Scientist: The target is a MaoC-like domain-containing protein from Culicidae.

Target sequence: MLRILHIRRISTGSRNVPSVGTVISLFRTFRDEDLRQFVALTGDHNPIHATNRGMKSDTVNGSDEVFVNGAFLNAVIAGIIGTNFPGFVVTTQSFRFPNRCQLHQEVQFSVRVEELRKVVTVSYESKQSDRIVFEGTAKLFAVRK

Starting binder sequence: MIEIKITMIDENKAAIEVFEIELDKDGKTTKSKLIFKAKGSQDEIERAFNASSQAAEKYLDNQ

Predicted complex (target, then binder):
Amino acid sequence: MLRILHIRRISTGSRNVPSVGTVISLFRTFRDEDLRQFVALTGDHNPIHATNRGMKSDTVNGSDEVFVNGAFLNAVIAGIIGTNFPGFVVTTQSFRFPNRCQLHQEVQFSVRVEELRKVVTVSYESKQSDRIVFEGTAKLFAVRK
Amino acid sequence: MIEIKITMIDENKAAIEVFEIELDKDGKTTKSKLIFKAKGSQDEIERAFNASSQAAEKYLDNQ
């Protein structure tokens, strides 16, 4: 379920973007089906993301934990940026994964506007409770025309 | 921890850099060591990002 907070907007040249200090938040809980669809679309077969890993093994401590892909977390952040900064492209982005992201537990995605100059700078984080599972910064540049 | 940086060179090419970093209590980087760098097509850099993000996740297993 997506929850979007109120966002104050300003004009920046030919763009209408959130003001400095604005935080855009989105809440999402990932299901097994979401991970399976993402794997099917991207081809990421890393076994730590396989939802059926622990169900098919009779061995002790086979595939015990299923985590949400870092690439999937980034796809959500990219969607927030794309929606709120139309006509901008990301020219530089940093990515950190301080903790694993658990399946079936709500993730809060947050994007904060740090600077609105020639280059727009945002910082972002995703957390479960008080645990940060994804964070970084991005620099955005307006595409001419 | 592992930090990944991606920079667009042009519409078809990008660069990826992977760092081993240390942070202080405020989240500021106190140490940074480049451990991998590559340039390539968008597809090549996407593959490198996926591998690097998986490696970053595995890095947590050693904590």
């Amino acid at each position: 379920m997506l929850r979007i907070l109120h966002i104050r907007r300003i004009s920046t040249g030919s763009r209408n973007v959130p003001s400095v200090g604005t935080v855009i938040s989105l809440f999402r809980t990932f299901r097994d089906e979401d991970l399976r669809q993402f794997v099917a679309l991207t081809g990421d077969h890393n076994p730590i993301h396989a939802t059926n890993r622990g169900m098919k093994s009779d061995t002790v401590n086979g595939s015990d934990e299923v985590f949400v892909n870092g690439a999937f977390l980034n796809a959500v952040i990219a969607g927030i940026i794309g929606t709120n900064f139309p006509g901008f492209v990301v020219t530089t982005q940093s990515f950190r994964f301080p903790n694993r992201c658990q399946l079936h537990q709500e993730v809060q995605f947050s994007v904060r506007v740090e600077e609105l100059r020639k280059v727009v700078t945002v910082s972002y984080e995703s957390k479960q409770s008080d645990r940060i599972v994804f964070e970084g910064t991005a620099k955005l540049f307006a595409v001419r025309k | 921890m592992i930090e990944i940086k991606i920079t667009m060179i042009d519409e078809n090419k990008a660069a990826i850099e992977v760092f081993e970093i240390e942070l202080d209590k405020d989240g500021k980087t106190t140490k940074s060591k480049l451990i991998f760098k590559a340039k390539g097509s968008q597809d090549e850099i996407e593959r490198a990002f996926n591998a690097s993000s998986q490696a970053a996740e595995k890095y947590l297993d050693n904590q």

All structures and binding effects here are computed predictions, not experimental results.

What happens when the binder takes glutamine 54 to glutamate and lysine 58 to glutamate?

Colleague: The pair is predicted to be helpful, and this mutant becomes the parent, the design that further mutations build on. Both sites are on the binder's helix. Glu54 still rests on target Asn46 but loses the hydrogen bonds to it and Asp44. Position 58 only grazes target Arg100, while binder Glu57 gains a salt bridge to it. Replacing a positive charge near that arginine may help, though neither mutation is tested alone.

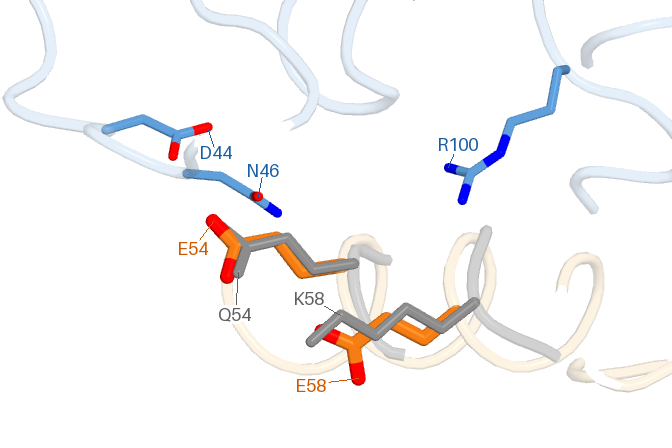
Glutamine 54 to glutamate and lysine 58 to glutamate, with old side chains gray, new ones orange, and target Asp44, Asn46 and Arg100 blue. The close-ups each come from a single predicted structure, whose polar contacts are dashed; some don't hold up in repeat predictions, and the text doesn't count them.

Scientist: What about isoleucine 6 to valine, in the binder's first strand?

Colleague: That is predicted to be very harmful. Like isoleucine, valine pairs its backbone with target Gln93 and lies against Phe95, so the contacts don't explain the drop. Being one carbon smaller, it may fill the space less well.

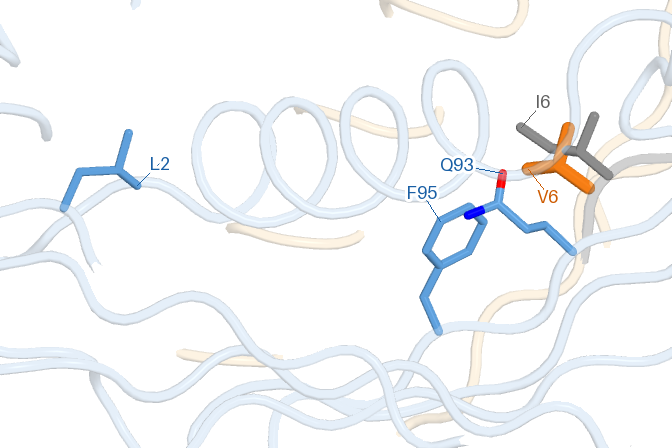
Isoleucine 6 to valine, beside target Leu2, Gln93 and Phe95.

Scientist: And glutamate 3 to tryptophan with glutamate 57 to tyrosine?

Colleague: Together they are predicted to be very harmful. In the binder's first strand, Trp3 lies on target Ser94 and Phe95, giving up the salt bridge to Arg96, which also loses touch with binder Ile21 and Thr29. On the helix, Tyr57 meets target Gly70, Phe97 and Arg100 without glutamate's hydrogen bonds or salt bridge. Losing partners for both arginines is a plausible cause.

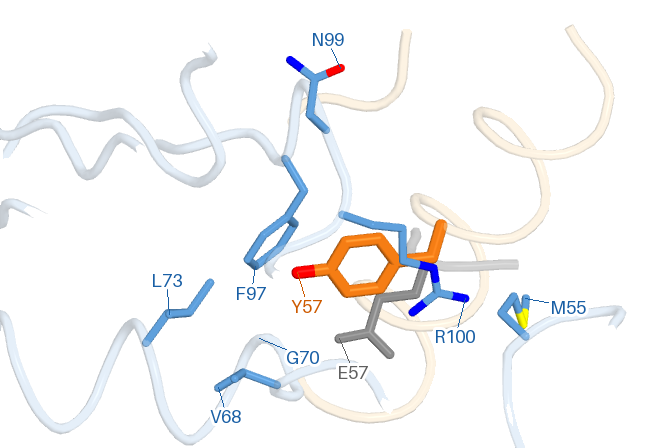
Glutamate 57 to tyrosine, among target residues including Gly70, Phe97 and Arg100.

Scientist: How does glutamate 3 to arginine fare?

Colleague: It is predicted to be severely harmful, and the binder can no longer be placed reliably. The parent's Glu3 forms a salt bridge with target Arg96, whereas another arginine would presumably repel it.

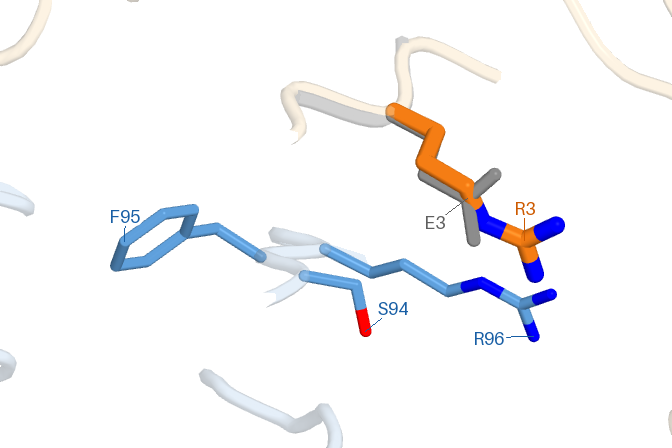
Glutamate 3 to arginine, with the mutant laid onto the parent's pose near target Ser94, Phe95 and Arg96.

Scientist: And glutamate 3 to threonine?

Colleague: Again the prediction is very harmful, with no dependable pose. Threonine is neutral and suits strands, so repulsion cannot be the whole story. This position seems to need glutamate's reach and negative charge to engage target Arg96.

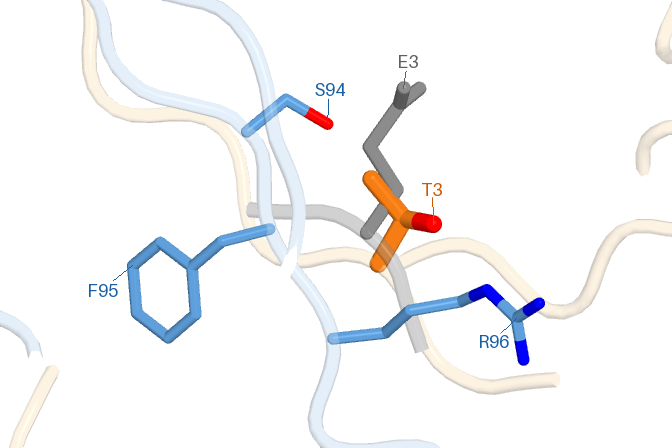
Glutamate 3 to threonine, with target Ser94, Phe95 and Arg96.

Scientist: What comes of isoleucine 4 to glutamine plus glutamate 57 to tryptophan?

Colleague: A very harmful effect is predicted. Binder Gln4 keeps the first strand's backbone hydrogen bond and packing with target Phe95, though it is more polar. Trp57 finds no lasting partner, so the bonds to target Gly70 and Arg100 disappear. Binder Phe49 also leaves target Ala71, and binder Leu60 leaves Asn99. Either mutation could be responsible.

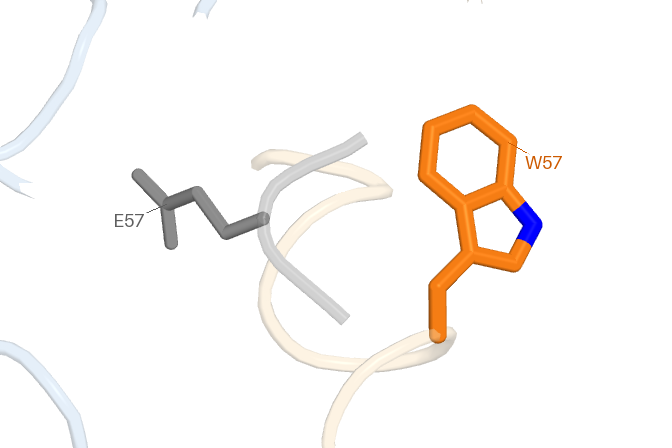
Glutamate 57 to tryptophan, with the parent laid onto the new pose and no target residue close enough to draw.

Scientist: What does aspartate 10 to histidine do?

Colleague: It is predicted to be harmless, with no real gain, so the parent stays. Neither side chain at this first-strand position holds a contact with the target, which probably explains the indifference.

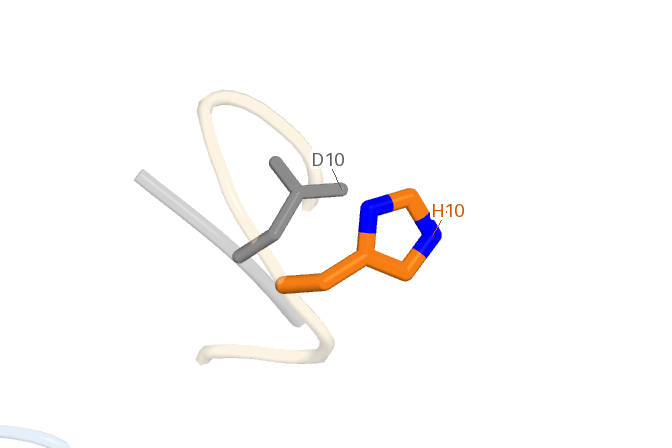
Aspartate 10 to histidine, with no target residue near enough to show.

Scientist: How about isoleucine 6 to leucine?

Colleague: This is predicted to be strongly harmful. Binder Leu6 retains the backbone bond to target Gln93 and the contact with Phe95, leaving no obvious cause. Since valine also fares badly, isoleucine's particular combination of size and branching may matter.

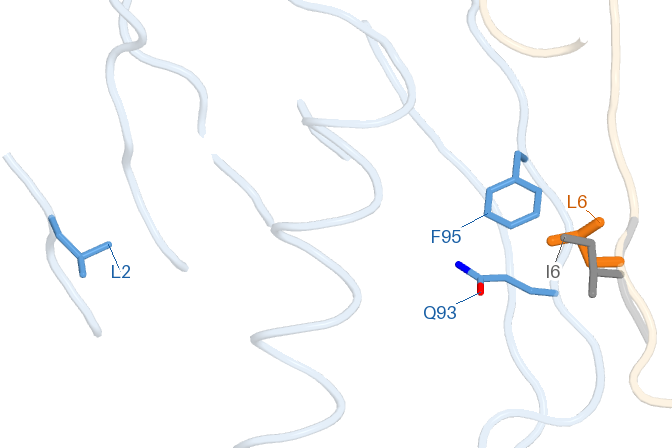
Isoleucine 6 to leucine, beside target Leu2, Gln93 and Phe95.

Scientist: Suppose a mutant combines isoleucine 2 to glutamine, glutamate 11 to lysine, glutamate 46 to glutamine and alanine 56 to valine?

Colleague: The set is predicted to be harmful. Binder positions 11, in a loop, and 46, in the helix, have no stable target contact either way. Gln2 in the strand loses faint contacts with target Phe95 and Phe97, and Val56 in the helix loses one with Phe97. Binder Ser53 gains contacts with target Gly70 and Ala71, but target Arg96 loses Glu3's packing and Thr29's hydrogen bond, and Arg100 loses Glu57's salt bridge. Those indirect losses may outweigh the gain.

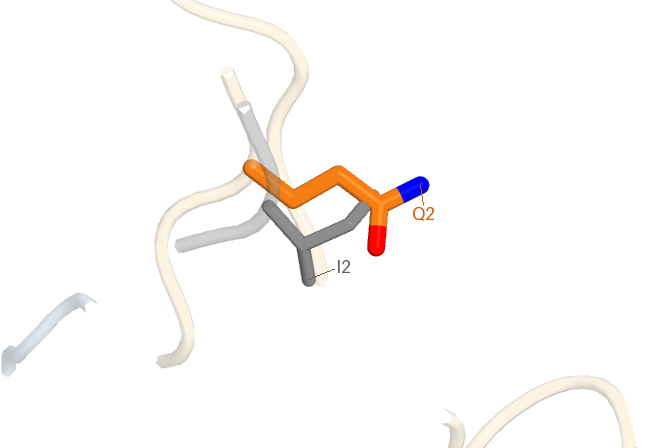
Isoleucine 2 to glutamine, with no target residue within drawing range.

Scientist: What of methionine 8 to leucine, glutamine 42 to asparagine, phenylalanine 49 to leucine and glutamate 54 to glutamine?

Colleague: That combination is predicted to be harmful. Binder Leu8 preserves the strand's contacts with target Thr91. On the helix, Asn42 has no steady partner, Gln54 moves from target Asn46 to Ile48, and Leu49 keeps target Phe95 but loses Ala71 and Asn74. Binder Ile6 also comes off target Phe95, and binder Thr29 off Arg96. Thinner hydrophobic packing could contribute.

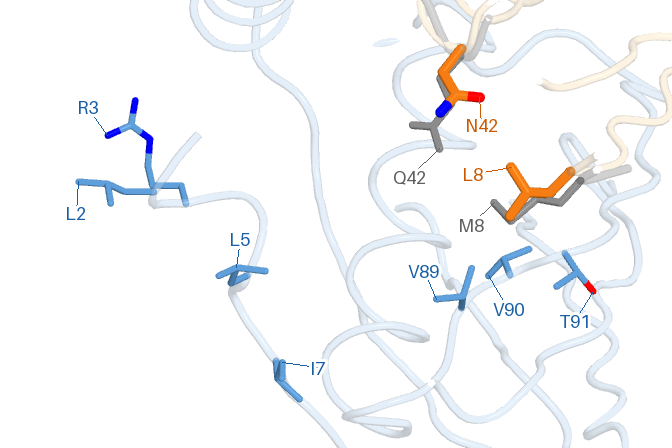
Methionine 8 to leucine and glutamine 42 to asparagine, with target residues including Leu2, Val90 and Thr91.

Scientist: And glutamine 42 to asparagine alone?

Colleague: It is predicted to be harmless but no improvement, and is not kept. Neither residue steadily engages the target, although binder Lys5 shifts from target Thr92 to Ser94. The previous mutant's decline therefore probably involves its other mutations.

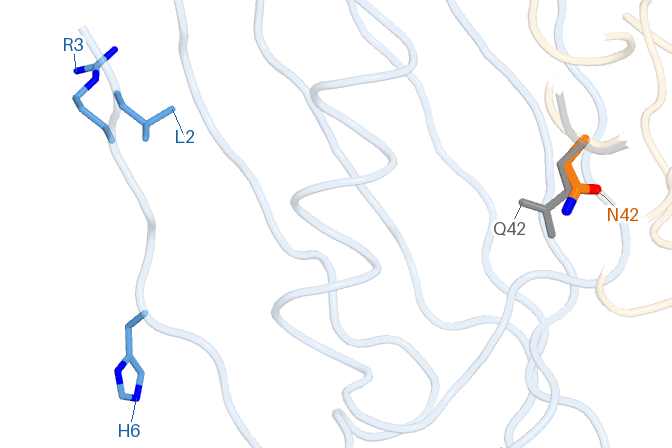
Glutamine 42 to asparagine, with target Leu2, Arg3 and His6.

Scientist: What happens with glutamate 57 to aspartate?

Colleague: This one is predicted to be helpful, giving a new parent. Binder Asp57 keeps its packing and backbone hydrogen bond with target Arg100, but loses the salt bridge and the bond to Gly70. Meanwhile binder Ala56 settles against target Phe97. A shorter acid may let the helix sit more snugly, and that salt bridge appears dispensable.

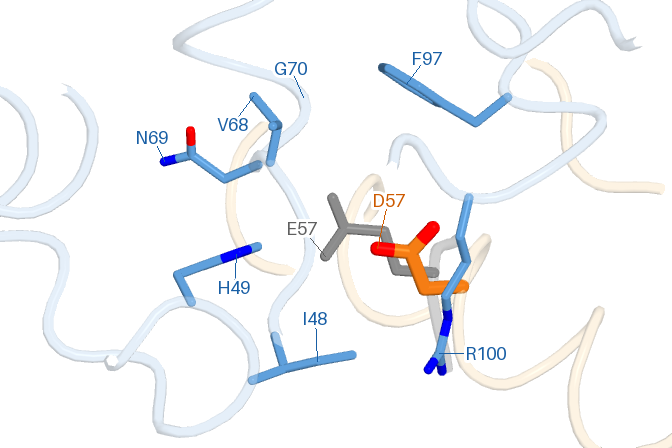
Glutamate 57 to aspartate, among target residues including His49, Gly70, Phe97 and Arg100.

Scientist: How do isoleucine 6 to valine, methionine 8 to glutamine, glutamine 42 to asparagine and glutamate 46 to phenylalanine do together?

Colleague: They are predicted to be harmful. Binder Val6 holds on to target Gln93 and Phe95 but lacks this parent's contacts with the target's own Ile4 and Leu5. Gln8 maintains the contacts with target Thr91, and helix positions 42 and 46 remain unengaged. Valine is a reasonable suspect, given its earlier result alone.

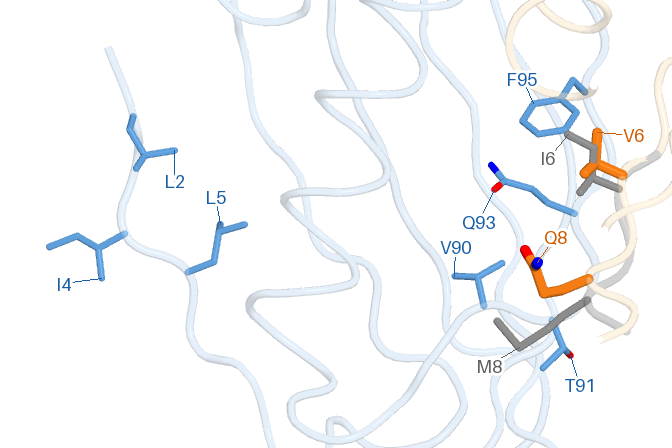
Isoleucine 6 to valine and methionine 8 to glutamine, with target residues including Ile4, Leu5, Thr91, Gln93 and Phe95.

Scientist: What about lysine 5 to histidine, threonine 7 to lysine, serine 53 to isoleucine and aspartate 61 to alanine?

Colleague: The group is predicted to be helpful, and all four pass into the parent. In the strand, His5 trades contact with target Thr92 for packing and a hydrogen bond with Ser94, while Lys7 rests on Thr92, which threonine only brushed. In the helix, Ser53 met just target Phe97, but Ile53 reaches Gly70, Ala71 and Phe95 too, plausibly filling a hydrophobic patch. Ala61 swaps the salt bridge with target Arg100 for a backbone hydrogen bond and touches Phe67. The pose also shifts, bringing binder Leu23 onto target Arg96 and moving binder Ile6's packing from Phe95 to Gln93, so no single mutation earns the credit.

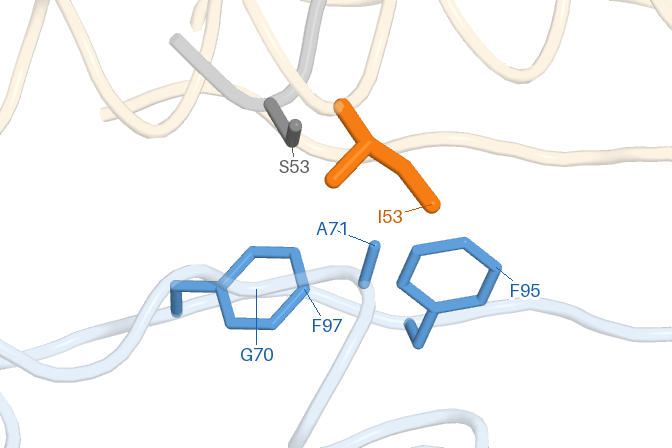
Serine 53 to isoleucine, with target Gly70, Ala71, Phe95 and Phe97.

Scientist: And glutamate 3 to tyrosine, threonine 29 to aspartate, phenylalanine 49 to asparagine and asparagine 62 to tryptophan?

Colleague: Here the predicted effect is harmful. Binder Tyr3 lies along target Ser94, Phe95 and Arg96 but cannot form a salt bridge, and Asp29, in a loop, loses threonine's hydrogen bond to Arg96. On the helix, Asn49 hardly reaches target Phe95, where phenylalanine sat, and position 62 still just skims Arg100. The cost probably comes from a looser hold on target Arg96, Phe95 or both.

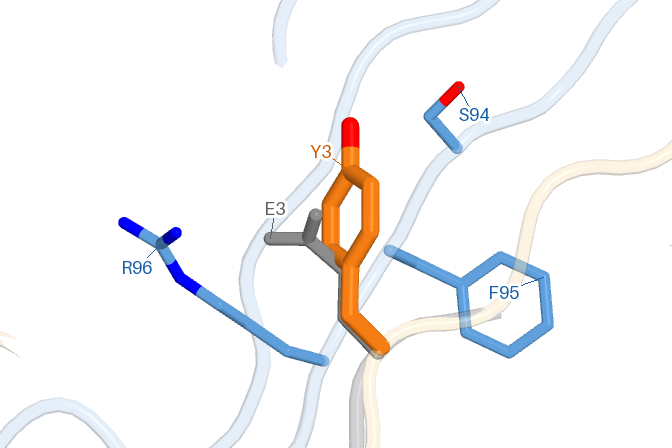
Glutamate 3 to tyrosine, beside target Ser94, Phe95 and Arg96.

Scientist: What follows from isoleucine 2 to glutamate, isoleucine 6 to histidine, isoleucine 53 to valine and alanine 61 to glutamate?

Colleague: They are predicted to be very harmful, and the pose is too uncertain to read contacts from. In the parent, Ile2 is peripheral, Ile6 meets target Gln93, Ile53 covers the hydrophobic patch and Ala61 touches target Phe67. Making three of these polar and shrinking the other may undo that fit.

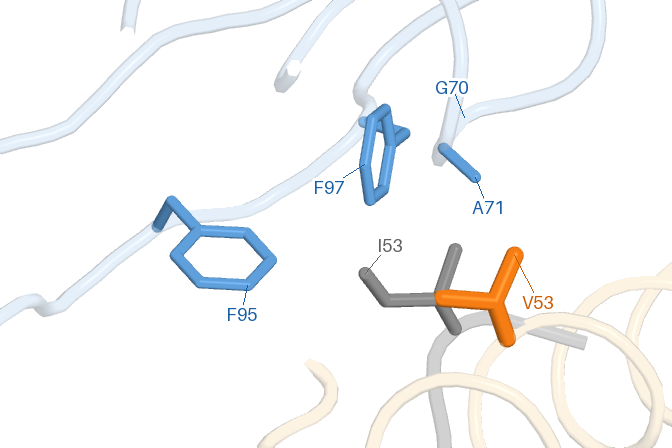
Isoleucine 53 to valine, with the mutant laid onto the parent's pose by target Gly70, Ala71, Phe95 and Phe97.

Scientist: What does glutamate 54 to glutamine do by itself?

Colleague: It is predicted to be harmless, essentially neutral, and the parent stands. Binder Glu54 hydrogen-bonds to target Asn46 but sits near the like charge of Asp44. Gln54 drops that bond and rests against Asp44, so relief from repulsion may offset the loss. This hints that lysine 58 to glutamate drove the first gain, though the surrounding binder has since changed.

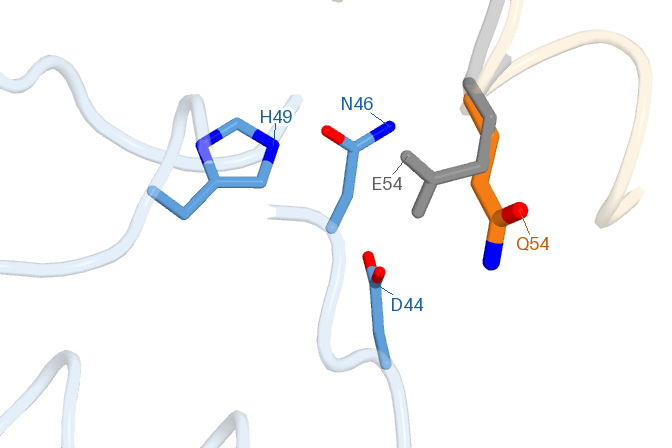
Glutamate 54 to glutamine, with target Asp44, Asn46 and His49.

Scientist: Which design comes out best overall?

Colleague: The current parent, which is predicted to be far better than the start and has a confidently modelled interface. It carries His5, Lys7, Ile53, Glu54, Asp57, Glu58 and Ala61.

Its sequence is: MIEIHIKMIDENKAAIEVFEIELDKDGKTTKSKLIFKAKGSQDEIERAFNASIEAADEYLANQ

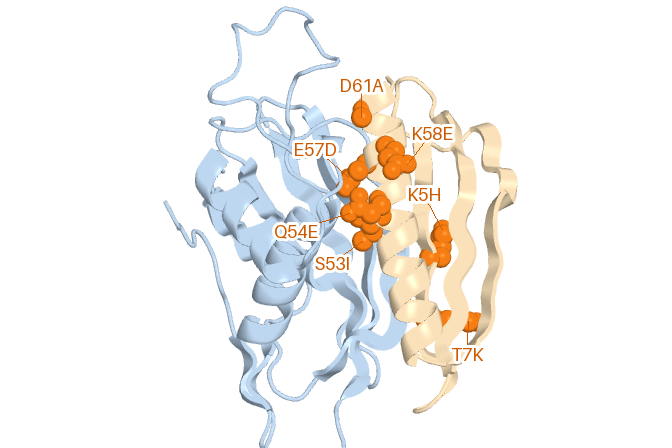
The whole final complex, with the target pale blue, the binder pale orange and side chains that differ from the start as orange spheres.

Scientist: So what does this target want from a binder?

Colleague: The predictions favor a strand whose positions 4, 6 and 8 pair through the backbone with target Phe95, Gln93 and Thr91, with isoleucine specifically at 6. They also favor glutamate at binder position 3 to hold target Arg96, supported by binder Ile21, Leu23 and Thr29.

Along the binder's helix, they favor hydrophobic bulk: Phe49 on target Phe95, and Ile53 across target Gly70, Ala71, Phe95 and Phe97, though the evidence for both comes from combined mutations. A short acid suits binder position 57, by target His49 and Gly70, while binder Leu60 and Ala61 cover target Phe67 and bond through their backbones to Arg100. Binder positions 10, 42 and 54 tolerate the single mutations tried.

The predictions argue against replacing binder Glu3 or reshaping Ile6, even conservatively. Less directly, they disfavor large aromatics at 57 and smaller side chains at 49.